A histidine on a helix of an acylphosphatase from Lactobacillaceae sat at the meeting point of an antibody's two chains, with both reaching in to touch it. We will follow that antibody's Fv through a series of variants. Every structure here, and every gain, loss or tie, was estimated by computation rather than measured.

The target: MQSINLKVTGTVQGVGFRFSTLQLARKFNLTGFVANESDGSVYIEAQGAEADLEQFATAIKHSPSPFARINQVTINQQPNQPFTNFDIR

The starting Fv: VH: EVQLQESGPGLVQPSQSLSITCTVSGFSLTSFDVHWVRQSPGKGLEWLGVISLISFSNYNAAFISRLSISKDNSKSQVFFKMNSLQTNDTAIYFCVRYDLGSSEFDYWGQGTLVTVSA VL: DVLMTQTPLSLPVSLGDQASISCRSSQTLQNVFGKNRLEWYLQKPGQSPKLLIYKASNRASGVPDRFSGSGSGTDFTLKISRVEAADLGVYYCFQDKSQPDTFGGGTKLEIK

The predicted pose of the binder on its target:
């Protein structure tokens, strides 16, 4: 069980990115959340098995939305959180 | 039993568009990403873009203005379209399955040669 | 873009020799899980590339144990302990740590 956070920059708000992130997180059995940030980025916290997190991070880098353009994905490890589902915030 | 097969025009004139169909078998397009890679004498292997298992595309920035990738899951086909070809776009074009679990291109099509010549 | 530099560009060998191919990346390929996002592919004449090694050191299914990958961060090596005729072709390293995904320039393994 590991937890990571991701900051995704680019044309990533208002393009279905959060909904697609939710679909990917559910596909890989992850808990956490995805949120728009005031600086135009999308912030994600995701928690689950390491193999599932690797697949999720790769899918995010390959774009989860047809209208999104990813400039940078910054990923950090974090302490496990008391997540029970995956939400859009 | 996993197979990918590219079908393209072979010869294209400068400034015209290229369309290639990748037909897959032995797996579902809803379960794997499909990538496009080309190989030319001048530049070797170049990654062009991807269409994801959830049907979204991403492109190498060098090609984004002229490349589109789409698919039809029910027909097991991926469609590659690139506009405004020039002679330096002459290459073998591959469609490639990506395994998210092992993080690699595990099955490649045989490739289709596209020659851009007047 | 992450630059992938392979050396040598050409590696002439005799059958039975040991071969060693280097790949250096312009940025670390190690992800947050400590895994190196580095693959090795072999393209035999007239064929499509075929995966040999993933995550720097893991042999793909069906790949003989005379192939081994090593290295971490920015420096990676592919070794072939006893070269066979079936091993001749062009070897490519590849990274998918950062977009766009990039390949090395290739190393041609050929008979002296």
């Amino acid at each position: 069980m590991q937890s990571i956070n991701l900051k995704v920059t680019g044309t990533v708000q208002g393009v279905g990115f959060r909904f697609s992130t939710l679909q990917l997180a559910r596909k890989f059995n992850l808990t956490g959340f995805v949120a728009n940030e005031s600086d135009g980025s999308v912030y994600i916290e995701a928690q689950g098995a390491e193999a599932d997190l690797e697949q999720f991070a790769t899918a995010i880098k390959h774009s989860p939305s047809p209208f999104a353009r990813i400039n940078q994905v910054t990923i950090n490890q974090q302490p496990n959180q008391p997540f029970t589902n995956f939400d859009i915030r | 039993e996993v197979q990918l097969q590219e079908s393209g025009p072979g010869l294209v004139q400068p400034s015209q568009s290229l369309s290639i169909t990748c037909t897959v078998s032995g797996f579902s397009l809803t379960s794997f990403d499909v990538h496009w890679v080309r190989q030319s004498p001048g530049k070797g292997l170049e990654w062009l873009g991807v269409i994801s298992l959830i049907s979204f595309s991403n492109y190498n920035a060098a090609f984004i203005s002229r490349l589109s990738i789409s698919k039809d899951n029910s027909k097991s086909q991926v469609f590659f379209k690139m506009n405004s070809l020039q002679t330096n776009d002459t290459a073998i074009y591959f469609c490639v399955r990506y395994d998210l679990g092992s993080s690699e291109f595990d099955y490649w099509g045989q490739g289709t040669l596209v020659t851009v010549s007047a | 873009d992450v630059l992938m530099t392979q050396t040598p560009l050409s590696l002439p060998v005799s059958l039975g020799d040991q071969a060693s191919i280097s790949c250096r990346s312009s940025q670390t390929l190690q992800n947050v899980f400590g895994k190196n996002r580095l693959e090795w592919y072999l393209q035999k004449p007239g064929q499509s590339p075929k995966l040999l090694i993933y995550k720097a050191s893991n042999r793909a299914s069906g790949v003989p144990d005379r192939f081994s990958g090593s290295g971490s961060g920015t420096d990676f090596t592919l070794k072939i302990s006893r070269v066979e005729a079936a091993d001749l072709g062009v070897y490519y390293c590849f990274q998918d740590k950062s977009q766009p995904d990039t390949f090395g320039g290739g190393t041609k393994l050929e008979i002296k």

Binder residues carry H: for the heavy chain or L: for the light, target residues have no prefix, and numbering is sequential along each chain. Our histidine was H62. Each variant was built on, and compared with, the best design so far, the reference.

## Variant 1: H:F56D and L:Q99V

In CDR-H2, H:F56 lay against S20 and the P64–P66 loop. In CDR-L3, L:Q99 touched K61 and hydrogen-bonded to H62. Changing both was predicted to be helpful, and this became the reference. The aspartate hydrogen-bonded to S20 while still touching the loop, and the valine packed against K61 and H62. H:N58 and L:D101 also picked up H62, so a closer fit around the histidine may have contributed, though neither mutation can be credited alone.

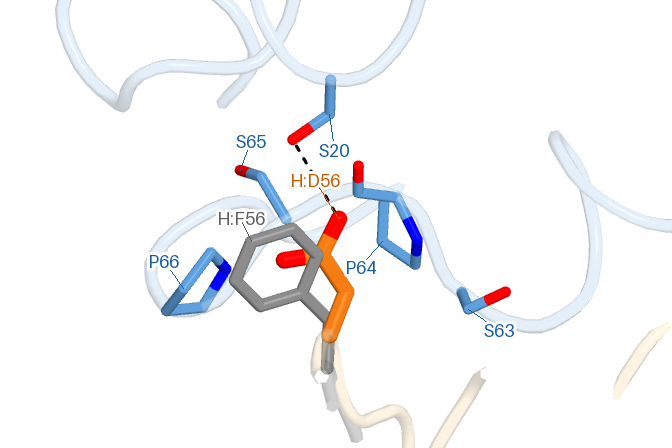
H:F56D beside S20 and S63–P66, with the old side chain in gray, the new one in orange and target residues in blue. The close-ups each come from a single predicted structure, whose polar contacts are dashed; the text counts only contacts that most of the models share.

## Variant 2: L:F33L

The ring of L:F33, in CDR-L1, spanned Q2 and I4 on a strand and E50, L53 and E54 on a helix. With leucine, computed binding went down sharply. Only E54 stayed in touch, and neighboring L:N31 and L:V32 lost contacts too. Leucine was probably too small to bridge strand and helix.

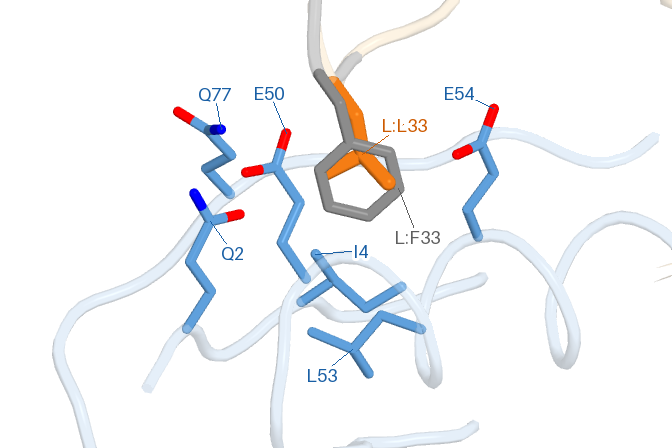
L:F33L with Q2, I4, E50, L53, E54 and Q77.

## Variant 3: L:K35H

Two positions along, L:K35 formed a salt bridge with E50. Histidine was predicted to stabilize the complex, and we carried it forward. It hydrogen-bonded to E54 and packed against it, which suggests that a compact polar ring on E54 was worth more than a flexible lysine reaching for E50.

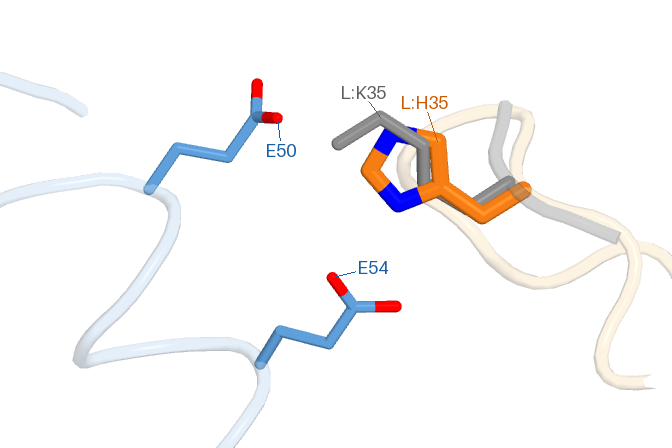
L:K35H with E50 and E54.

## Variant 4: H:S57K and L:K97R

H:S57 only grazed S65 and P66, while L:K97, in CDR-L3, hydrogen-bonded to K61 through its backbone. The pair was expected to hurt. The new lysine found no firm contact, and the arginine kept the backbone bond but put its positive charge near that of K61. Repulsion was a plausible cause, though the mutations were not separated.

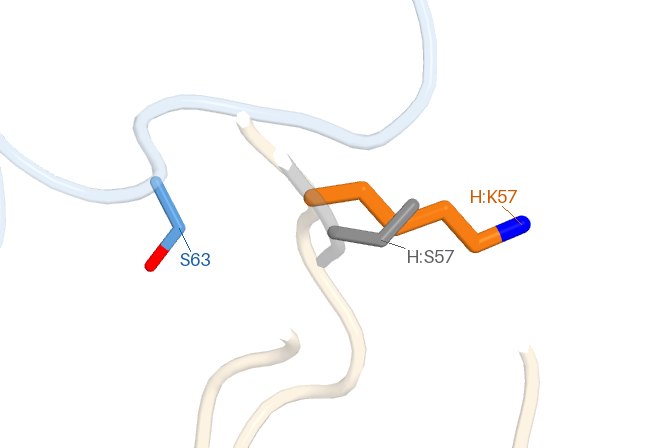
H:S57K near S63.

## Variant 5: H:I54M and L:V32S

H:I54, in CDR-H2, rested on the helix at S20, Q23 and L24, and L:V32 covered the strand at I75, N76 and Q77. This variant was predicted to bind much more weakly. Methionine retained Q23 and L24, while serine reached only I75. Lost nonpolar cover on the strand or a more flexible side chain on the helix could have been responsible.

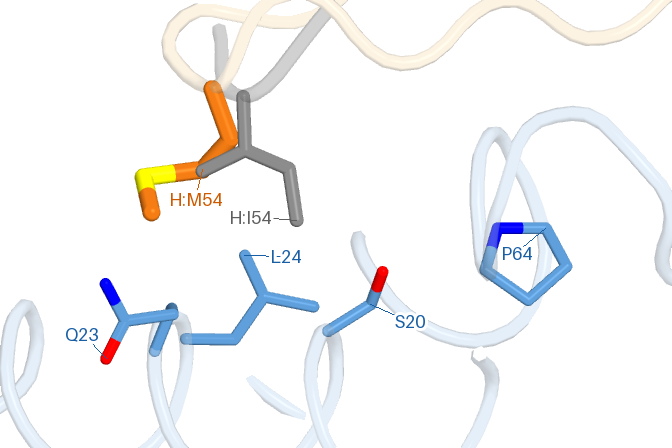
H:I54M with S20, Q23, L24 and P64.

## Variant 6: H:Y59R and H:Y98E

H:Y59 had no lasting target contact, whereas H:Y98, in CDR-H3, leaned on T58 and H62. Together the mutations were predicted to be harmful. The arginine stayed unengaged, the glutamate hardly reached either residue, and H:L100 slipped off Q55 and T58. The tyrosine ring may have been supporting its loop's packing as well as its own.

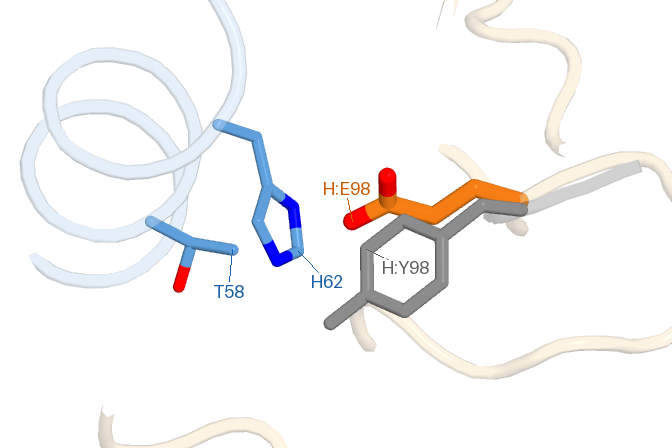
H:Y98E with T58 and H62.

## Variant 7: H:I54Y

Here the isoleucine on S20, Q23 and L24 was changed by itself. Computed binding fell. Tyrosine kept Q23 and L24 and even hydrogen-bonded to the Q23 backbone, but H:L100 traded Q55 and T58 for K27. The bulky ring seems to have shifted the heavy chain, costing more than the new bond returned.

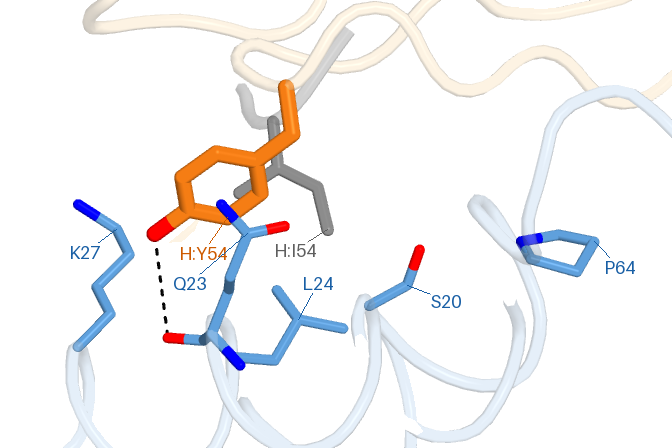
H:I54Y with S20, Q23, L24, K27 and P64.

## Variant 8: H:Y98L and L:D101W

Both original residues met H62: H:Y98 packed on it and T58, and L:D101, in CDR-L3, touched it and hydrogen-bonded to it. Replacing them was predicted to destabilize the complex severely. Tryptophan covered T58 and H62 without the hydrogen bond, leucine merely brushed H62, and H:L100 lost T58 and A59. A ring supplied by the light chain apparently could not replace the original arrangement.

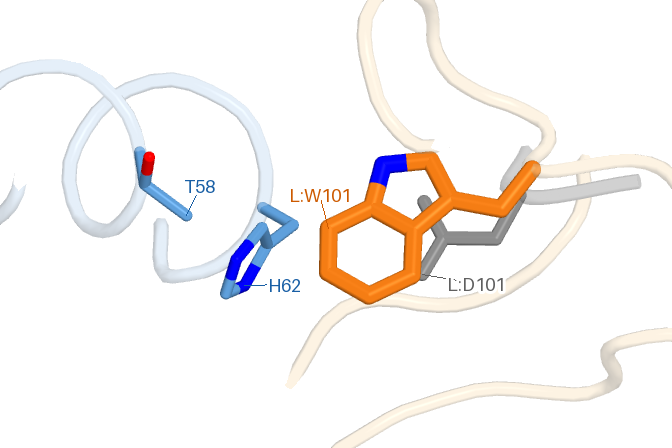
L:D101W with T58 and H62.

## Variant 9: H:G101R and L:R37G

H:G101, in CDR-H3, scarcely reached Q55. L:R37, in CDR-L1, made a salt bridge with E54 and a hydrogen bond to T58. The combination was predicted to bind more weakly. The new arginine packed on Q55, but the new glycine held nothing. Losing two polar links was a likely cost, and giving up the CDR-H3 glycine may have been another.

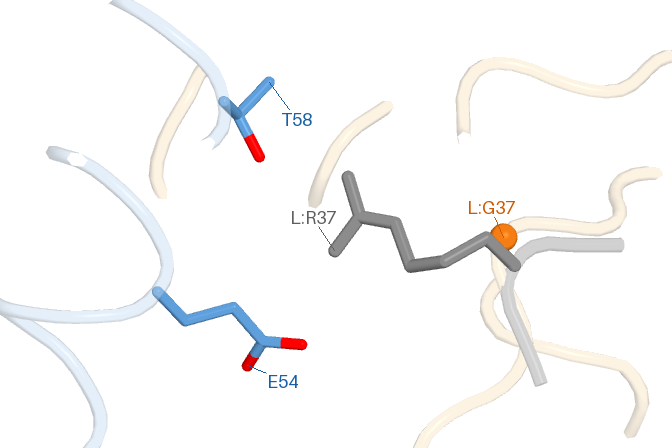
L:R37G with E54 and T58.

## Variant 10: H:N58D and L:K55I

H:N58, in CDR-H2, sat against H62, and L:K55, in CDR-L2, paired its charge with E54. These mutations were expected to hurt badly. The aspartate turned to S63 and a salt bridge with R69, while the isoleucine made no stable contact. That new ion pair apparently did not repay what was lost at H62 and E54.

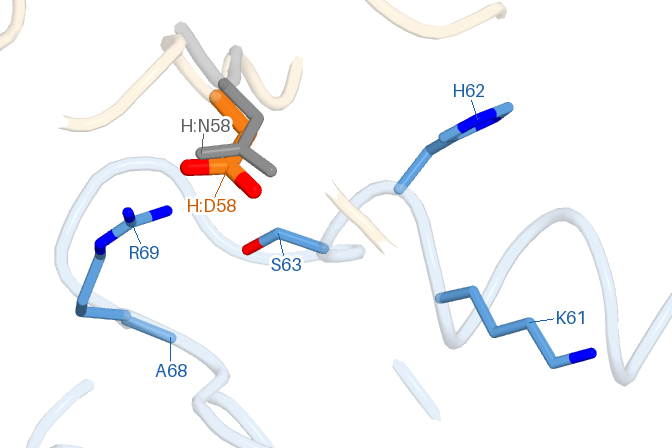
H:N58D with K61, H62, S63, A68 and R69.

## Variant 11: L:F33M

We returned to L:F33, which lay across I4, E50, L53 and E54. Methionine was predicted to be very harmful. Yet it touched all four residues, so the contacts did not explain the drop. Taken with the leucine result, it suggested that the flat, rigid ring itself mattered.

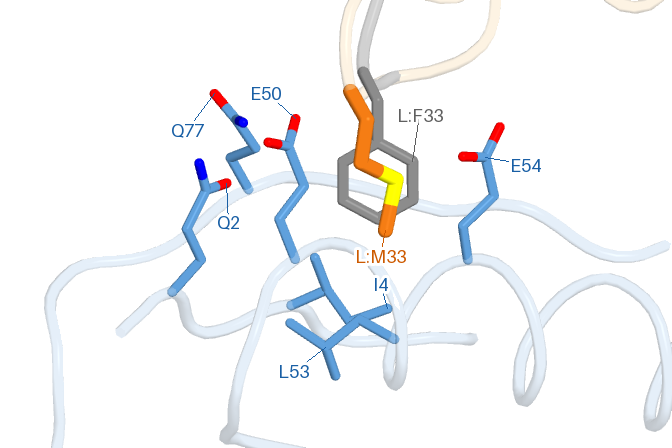
L:F33M with Q2, I4, E50, L53, E54 and Q77.

## Variant 12: H:G101F

The glycine at the edge of Q55 was now mutated alone. Phenylalanine was predicted to destabilize the complex. It packed on Q55 and gained a backbone hydrogen bond there, but H:L100 lost Q55, and H:Y98 and L:V99 both left H62. Despite new contacts elsewhere, making room for the ring probably disturbed more valuable ones.

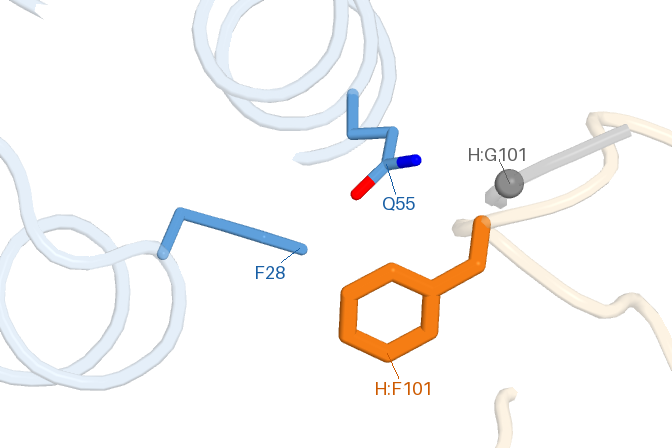
H:G101F with F28 and Q55.

## Variant 13: H:I54L and L:K97F

H:I54 still lay on S20, Q23 and L24, and L:K97 still made its backbone bond to K61. Computed binding went up, giving us a new reference. Leucine held Q23 and L24, as methionine and tyrosine had, and phenylalanine preserved the backbone bond. The contacts revealed no clear gain. Removing a positive charge near K61 would fit the arginine result, but leucine's shape may also have helped.

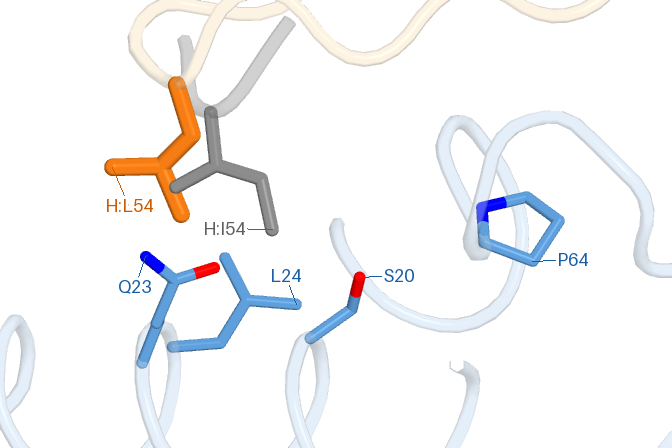
H:I54L with S20, Q23, L24 and P64.

## Variant 14: H:D56M and H:N58I

H:D56 hydrogen-bonded to S20 and touched P66, while H:N58 bonded to the H62 backbone and packed on H62 and P64. The double mutation was predicted to bind far more weakly. Both nonpolar replacements packed along this stretch, but both hydrogen bonds vanished, and L:V99 and L:D101 lost their packing on H62. Polar groups probably helped position the binder here.

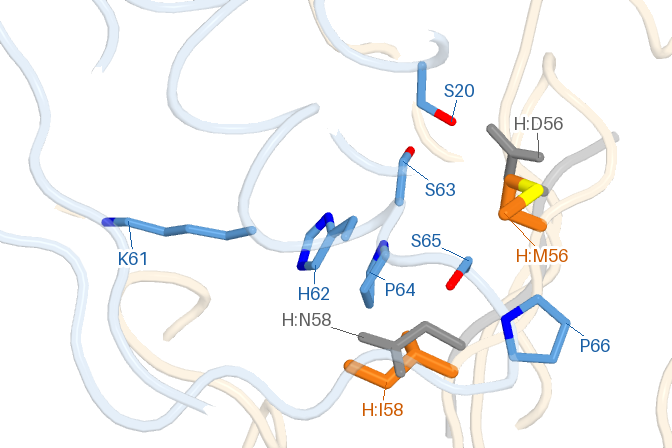
H:D56M and H:N58I with S20 and K61–P66.

## Variant 15: H:S57A

H:S57 only skimmed P64 and P66. Alanine was predicted to be harmless, with no advantage, so the reference stood. It stayed just as peripheral, near S65 and P66, suggesting that the hydroxyl had contributed little.

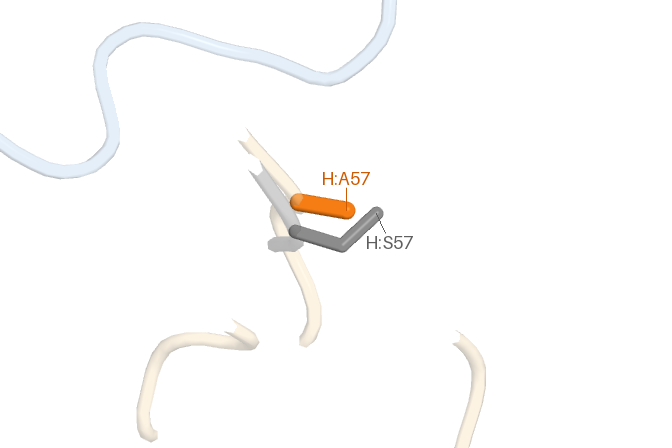
H:S57A, with no target residue close enough to be drawn.

## Variant 16: H:D56G and H:S103Q

H:D56 held S20 and P66, while H:S103, in CDR-H3, had no regular partner. Computed binding stayed about level, and the reference was kept. Glycine gave up the S20 bond, and H:N58 and L:R37 each lost a hydrogen bond. Meanwhile, glutamine bonded to T58 and the E54 backbone, and H:D33 bonded to H62. Gains and losses may have cancelled.

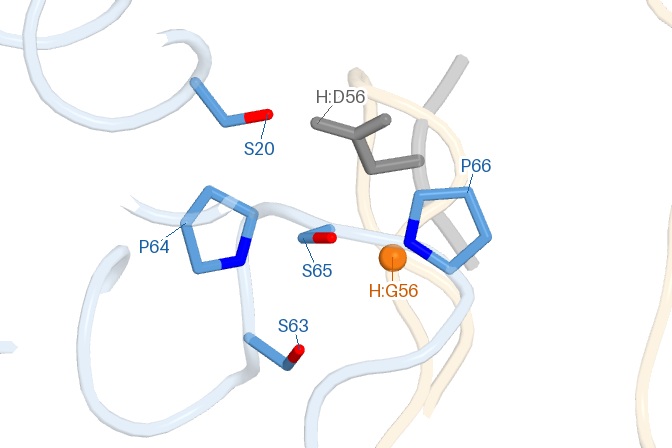
H:D56G with S20 and S63–P66.

## What the target wanted

The best design was variant 13, carrying H:F56D, L:Q99V, L:K35H, H:I54L and L:K97F. It was predicted to bind much more tightly than the start, with a confidently modelled interface.

Its sequence: VH: EVQLQESGPGLVQPSQSLSITCTVSGFSLTSFDVHWVRQSPGKGLEWLGVISLLSDSNYNAAFISRLSISKDNSKSQVFFKMNSLQTNDTAIYFCVRYDLGSSEFDYWGQGTLVTVSA VL: DVLMTQTPLSLPVSLGDQASISCRSSQTLQNVFGHNRLEWYLQKPGQSPKLLIYKASNRASGVPDRFSGSGSGTDFTLKISRVEAADLGVYYCFQDFSVPDTFGGGTKLEIK

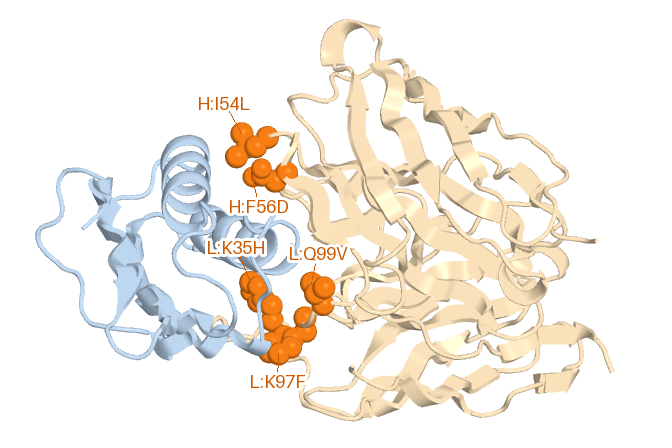
The whole final complex, with the target in pale blue, the binder in pale orange and side chains that differ from the start as orange spheres.

The predictions favored an aromatic ring at L:33, bridging I4 and the E50–E54 helix; neither leucine nor methionine could stand in. Around E54, they favored positive charges and hydrogen-bond donors: L:N31, L:H35, L:R37 and L:K55. Around H62, they favored the ring of H:Y98, polar H:N58 and L:D101, and a small nonpolar L:V99, with H:L100 packed nearby on F28, Q55, T58 and A59.

At the edges, the favored design had leucine at H:54 on Q23 and L24, aspartate at H:56 toward S20, though that bond could be traded away, and an uncharged L:97 beside K61. Much of this rested on paired mutations, so individual preferences remained tentative.

The predictions argued against bulky rings at H:54 or H:101, positive charge near K61, and stripping polar partners from E54 or H62. New contacts generally failed to pay when they displaced the packing on T58 and H62.